# Side-chain substitutions in a minibinder against ribonuclease VapC

The site on the bacterial ribonuclease VapC posed a problem of mixed chemistry: leucines and alanines lay among charged side chains and exposed backbone. Covering nonpolar surface is generally favorable, whereas taking water from a polar group is costly unless a new partner replaces it. All structures and outcomes here were computed rather than measured, with each effect judged by comparing predicted interfaces.

Target sequence: MRRAYVDSCVCIYWVEQEAPQSEAALRWLADNADAVLHVSPLVRLEVMVKPMRLHQIALIDAYELLLSRQTWLSINDAIFAHALDLRSQFGLKTPDALHLATAQHHGCNEIWTNDNRLKVAAGAMAVHVLATTDPSSP

Starting minibinder, 89 residues: KVDTSNLSEEELEIRERRKENVLLAGELMIQREKRYGGASPEKIKFYSDLFSYRYDEVLPEFRDDFDDEFLRLFSEAKKKWDDLKKELQ

Each step altered the working design, the best so far, and only improvements were carried forward.

## Step 1: p.Arg35Phe

Arg35, on binder helix 1, hydrogen-bonded to the target's Val15 backbone and touched Ala58 and Leu59. With phenylalanine swapped in, the design ended up a weaker predicted binder. The ring kept the latter contacts but lost the hydrogen bond, a loss that new contacts elsewhere apparently could not repay.

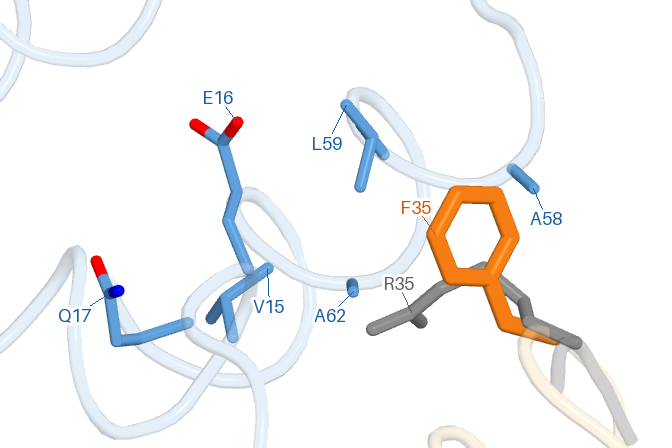
The p.Arg35Phe substitution (old side chain gray, new orange) with target Val15, Ala58 and Leu59 (blue). These views use one predicted model apiece and draw its polar contacts as dashes; the discussion ignores those that don't recur across predictions.

## Step 2: p.Phe46Thr

Phe46, on binder helix 2, rested against target Glu23 and Leu26. The threonine variant was predicted to bind about equally well. It made no lasting target contact, suggesting that the ring was dispensable in this background.

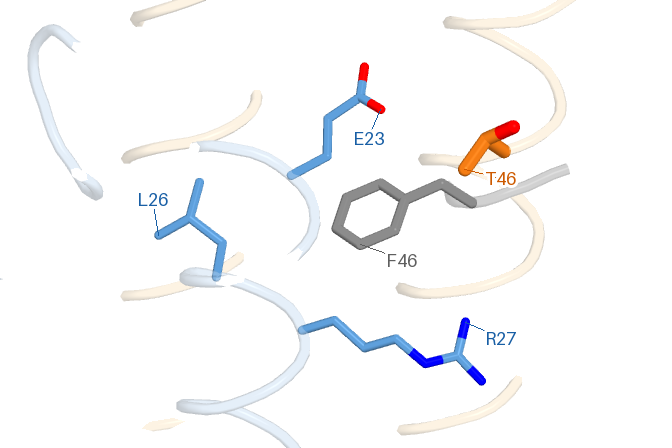
The p.Phe46Thr substitution with target Glu23, Leu26 and Arg27.

## Step 3: p.Phe46Trp

Tryptophan next replaced the same phenylalanine beside target Glu23 and Leu26. Relative to the working design, the modelled interaction was neither stronger nor weaker. The larger ring kept Glu23 and traded Leu26 for Arg27, perhaps an even exchange.

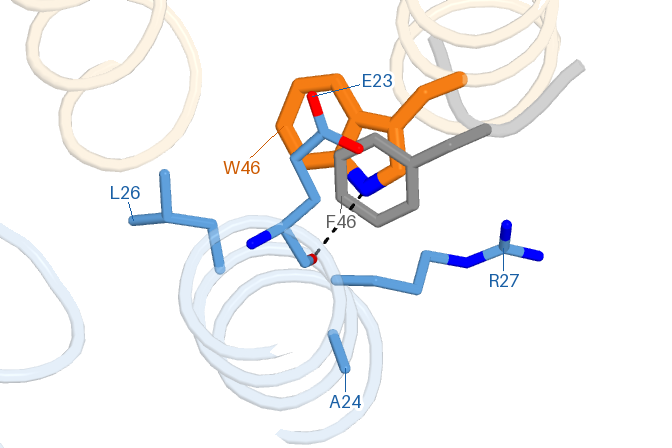
The p.Phe46Trp substitution with target Glu23, Leu26 and Arg27.

## Step 4: p.Phe46Met

Flexible methionine then replaced the ring lying against target Glu23 and Leu26. In the computed complex, this variant bound as favorably as the working design. Only the Glu23 contact remained, again implying that little depended on the ring in this design.

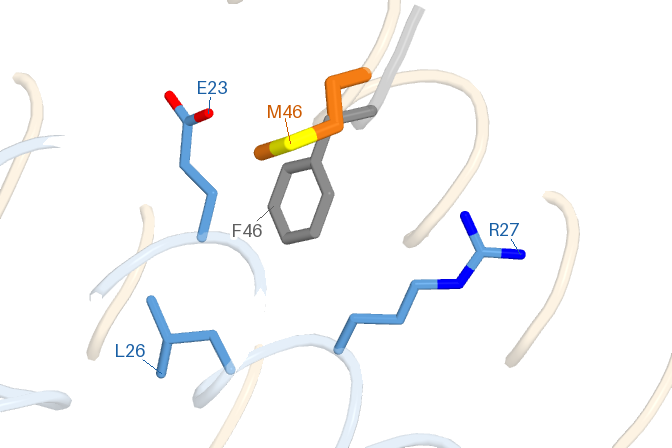
The p.Phe46Met substitution with target Glu23, Leu26 and Arg27.

## Step 5: p.Arg18Ile and p.Gln31Val

On binder helix 1, Arg18 contacted target Ala33 and Asp34, while Gln31 grazed Ala62 and Leu65. Introducing isoleucine and valine together seemed to hurt predicted binding. The binder could no longer be placed reliably. Both replacements are β-branched and may have destabilized the helix, but their effects were not separated.

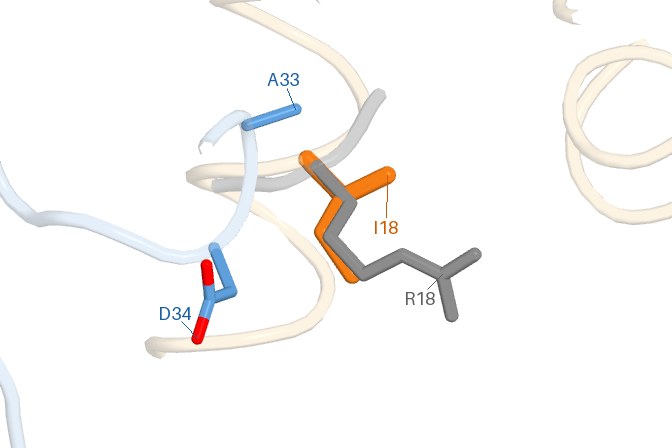
The p.Arg18Ile substitution with target Ala33 and Asp34.

## Step 6: p.Glu13Met

Glu13, early in binder helix 1, touched target Met1. Swapping in methionine left predicted binding much like that of the working design. The contact persisted, so it probably did not depend on charge.

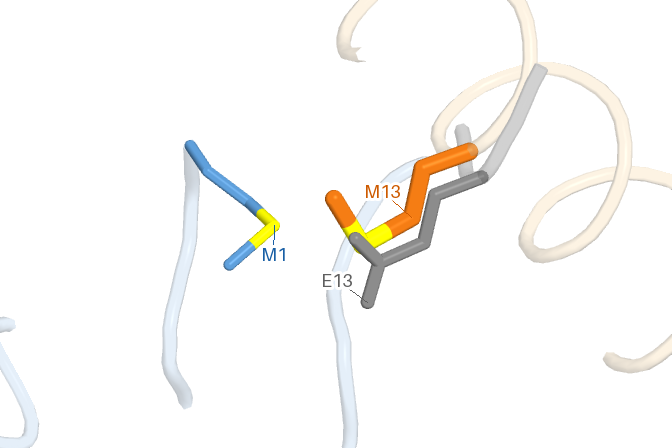
The p.Glu13Met substitution beside target Met1.

## Step 7: p.Leu23Asp and p.Glu27Leu

On binder helix 1, Leu23 brushed target Arg69, while Glu27 formed a salt bridge with that arginine and touched Leu65. The variant carrying Asp23 and Leu27 was expected to bind about equally well. Asp23 took over the salt bridge, Leu27 lay against Leu65, and binder Leu28 reached target Leu66. The substitutions could have been individually neutral or have offset each other.

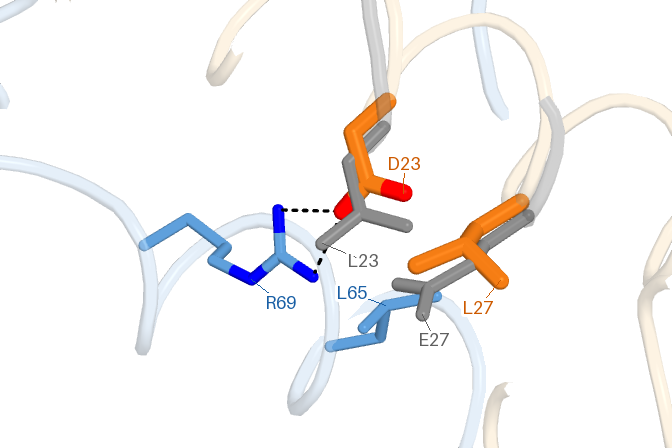
The p.Leu23Asp and p.Glu27Leu substitutions with target Leu65 and Arg69.

## Step 8: p.Glu27Leu

Binder Glu27, the partner of target Leu65 and Arg69, was now changed to leucine alone. This made the predicted interaction stronger, and the variant became the working design. The salt bridge disappeared, the Leu65 contact remained, and binder Arg17 gained contacts with target Met1 and Ala35 and a hydrogen bond to the Asp34 backbone. Leucine probably suited nonpolar Leu65 better than glutamate had. By comparison, p.Leu23Asp appeared to have cancelled this benefit in step 7, despite its salt bridge.

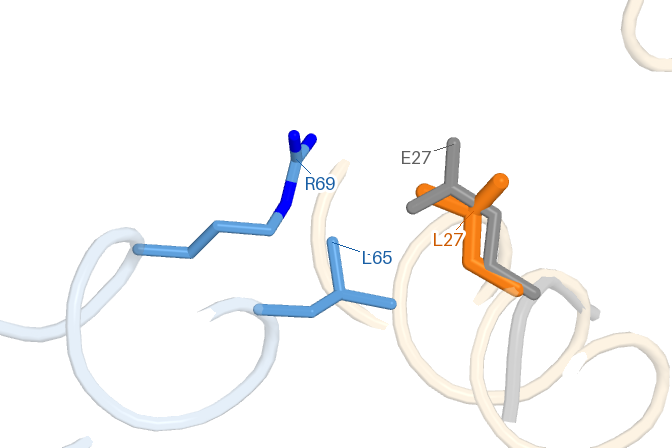
The p.Glu27Leu substitution with target Leu65 and Arg69.

## Step 9: p.Arg32Leu and p.Arg54Lys

Binder Arg32, on helix 1, hydrogen-bonded to target Ser22 and the backbone of Val15 and Gln17; Arg54, on helix 2, bonded to the target's Leu26 backbone. When modelled with leucine and lysine in their respective places, the variant bound far less favorably than the working design. No dependable binding arrangement emerged. Leucine's side chain cannot donate hydrogen bonds and lysine offers fewer than arginine, so either substitution could have removed an anchor.

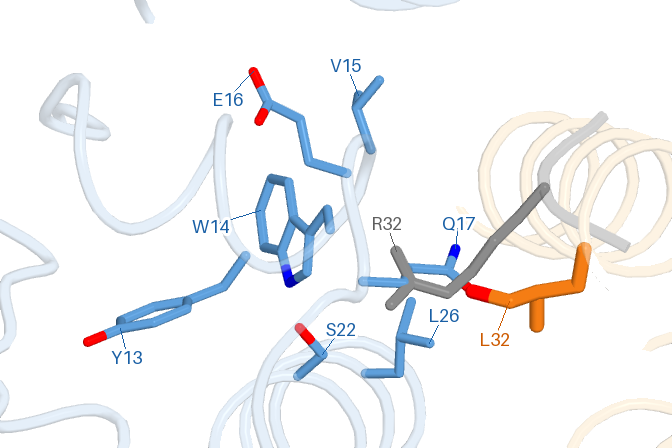
The p.Arg32Leu substitution with target Val15, Gln17 and Ser22.

## Step 10: p.Ala25Leu

Ala25, on binder helix 1, touched only target Leu29. Enlarging it to leucine seemed to help predicted binding, and the substitution was retained. Leu25 reached target Leu26 and Ala30 as well, probably filling spare room over this nonpolar patch. That apparently outweighed contacts lost by binder Arg17 and Leu28.

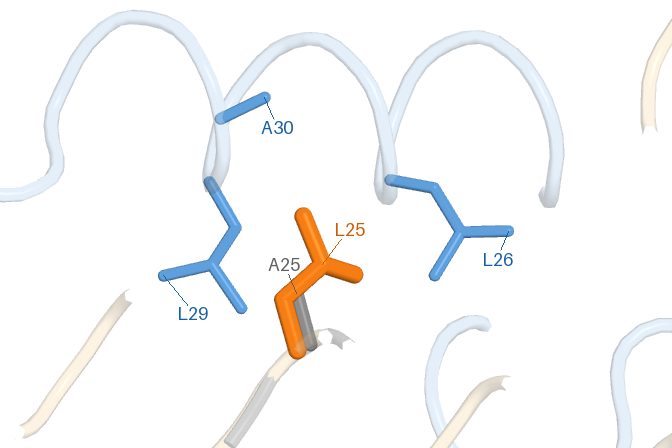
The p.Ala25Leu substitution with target Leu26, Leu29 and Ala30.

## Step 11: p.Tyr47Phe

Tyr47, on binder helix 2, hydrogen-bonded to target Gln17 and leaned on Leu26. With phenylalanine in its place, the design became a weaker predicted binder. The ring still touched both residues, which pointed to the missing hydroxyl and its hydrogen bond as the likely cause.

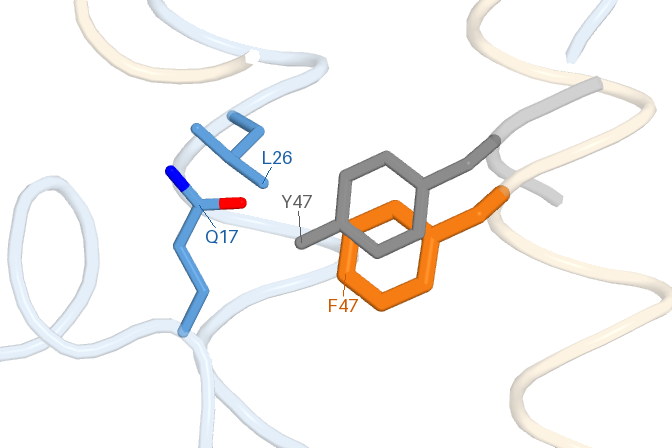
The p.Tyr47Phe substitution with target Gln17 and Leu26.

## Step 12: p.Leu24Tyr

Leu24, on binder helix 1, nestled against target Leu29 and Leu66. The tyrosine variant was predicted to bind far worse. Tyr24 instead met target Arg69 and Gln70, hydrogen-bonding to the Arg69 backbone, while binder Asn21 exchanged its bond to the target's Ala33 backbone for one to Leu29. The bulky ring probably did not fit among the leucines and disturbed its neighbors, at a cost that new hydrogen bonds could not cover.

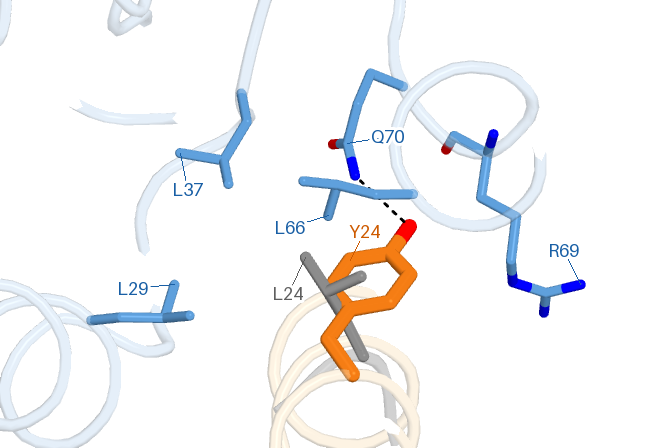
The p.Leu24Tyr substitution with target Leu29, Leu66, Arg69 and Gln70.

## Step 13: p.Phe46Met

Methionine was tried again at binder Phe46, which now contacted target Glu23, Leu26 and Arg27. Relative to the working design, the computed interaction became far weaker. Met46 retained only Glu23, although binder Leu50 picked up target Arg27. Because the same substitution had been neutral in step 4, the intervening changes to Leu25 and Leu27 had probably made the binder more reliant on the ring.

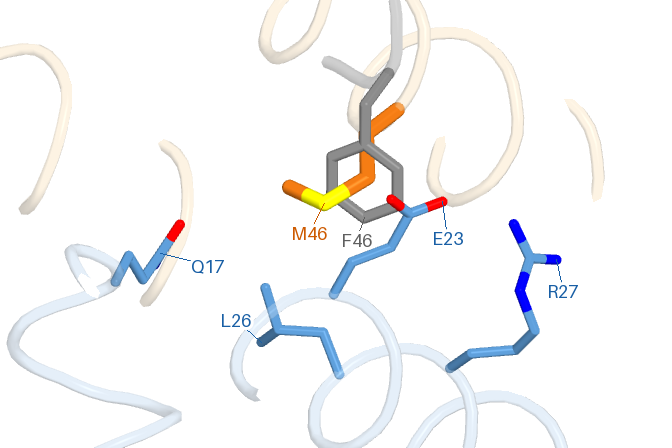
The p.Phe46Met substitution with target Gln17, Glu23, Leu26 and Arg27.

## Step 14: p.Gln31Leu

Gln31, on binder helix 1, only skimmed target Ala58, Ala62 and Leu65. In the modelled complex, the leucine variant bound as favorably as the working design. Leu31 settled more firmly against Ala62 and Leu65; the contacts did not explain why this brought no gain.

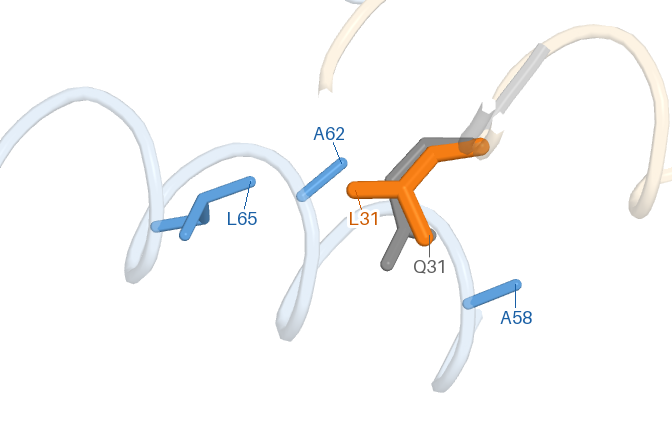
The p.Gln31Leu substitution with target Ala58, Ala62 and Leu65.

## Step 15: p.Arg54Leu and p.Leu73Asp

Binder Arg54, on helix 2, now scarcely reached target Ala30, and Leu73, on helix 3, had no persistent target contact. Introducing Leu54 and Asp73 seemed to help predicted binding, and both were carried forward. Leu54 remained marginal against Ala30, and Asp73 formed no stable contact. The contacts therefore left the gain unexplained, and neither substitution could be credited alone.

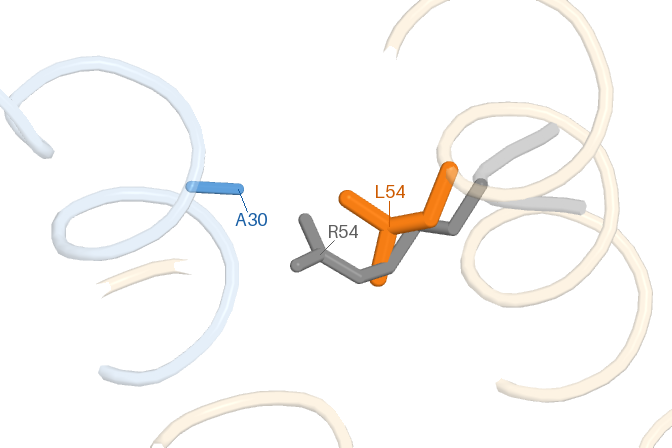
The p.Arg54Leu substitution beside target Ala30.

## Step 16: p.Arg17Val

Arg17, on binder helix 1, lay along target Asp34, Ala35 and Val36. With valine swapped in, predicted binding ended up much like that of the working design. Val17 kept these contacts and added target Met1, while binder Arg18 lost its backbone hydrogen bond to target Ala33, changes that may have balanced.

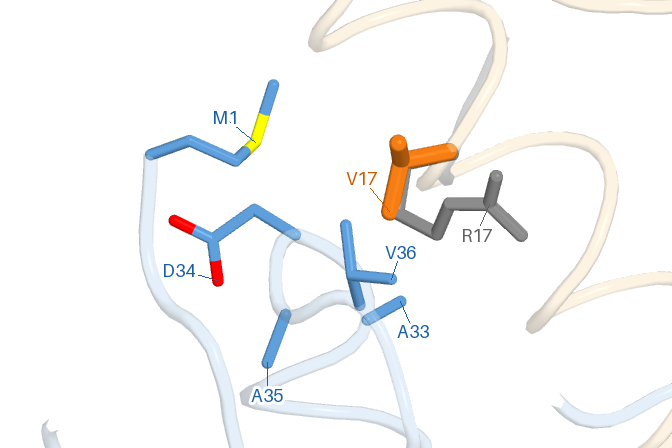
The p.Arg17Val substitution with target Met1, Asp34, Ala35 and Val36.

## Step 17: p.Arg17Thr

Threonine was also tried in place of Arg17, opposite target Asp34, Ala35 and Val36. This variant was expected to bind about equally well. Those contacts survived, and binder Tyr36 gained a hydrogen bond to the target's Glu16 backbone. Position 17 apparently required neither arginine's length nor its charge.

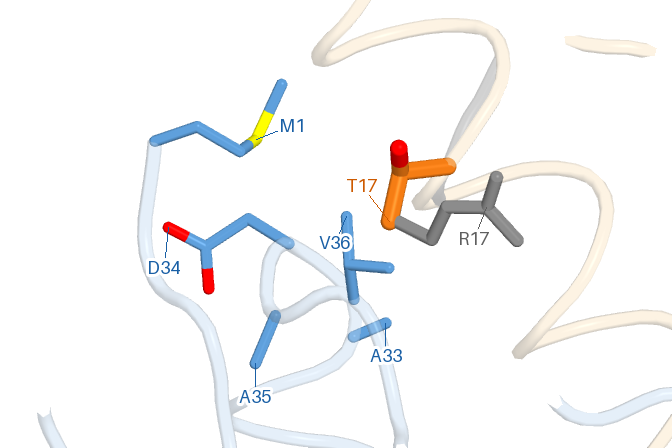
The p.Arg17Thr substitution with target Asp34, Ala35 and Val36.

## The design with p.Ala25Leu, p.Glu27Leu, p.Arg54Leu and p.Leu73Asp

The best design overall came from step 15. It was predicted to bind far better than the starting design, and its interface was modelled with confidence.

Final sequence: KVDTSNLSEEELEIRERRKENVLLLGLLMIQREKRYGGASPEKIKFYSDLFSYLYDEVLPEFRDDFDDEFLRDFSEAKKKWDDLKKELQ

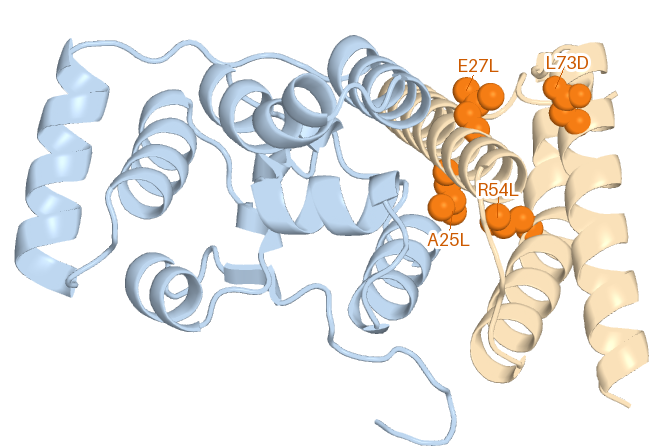
The final complex, with the target pale blue, the binder pale orange and the substituted side chains as orange spheres.

The predictions favored leucines at binder positions 24, 25 and 27, facing the surface formed by target Leu26, Leu29, Ala30, Leu65 and Leu66. Once these were in place, they also favored phenylalanine over methionine at position 46. Around this nonpolar center, they preferred the hydrogen-bonding side chains of binder Arg35 and Tyr47, directed at the target's Val15 backbone and Gln17. Binder Asn21 and Arg32 also bonded to target backbone, although neither was tested alone. Binder positions 13, 17 and 31 accepted the single substitutions tried, and Leu54 and Asp73 were supported only as a pair.

The predictions argued against tyrosine at binder position 24, aspartate at 23 alongside Leu27, and the combinations of Ile18 with Val31 and Leu32 with Lys54. Overall, they favored well-fitting aliphatic side chains over the target's leucines, with hydrogen-bond donors preserved where its backbone and polar groups lay exposed.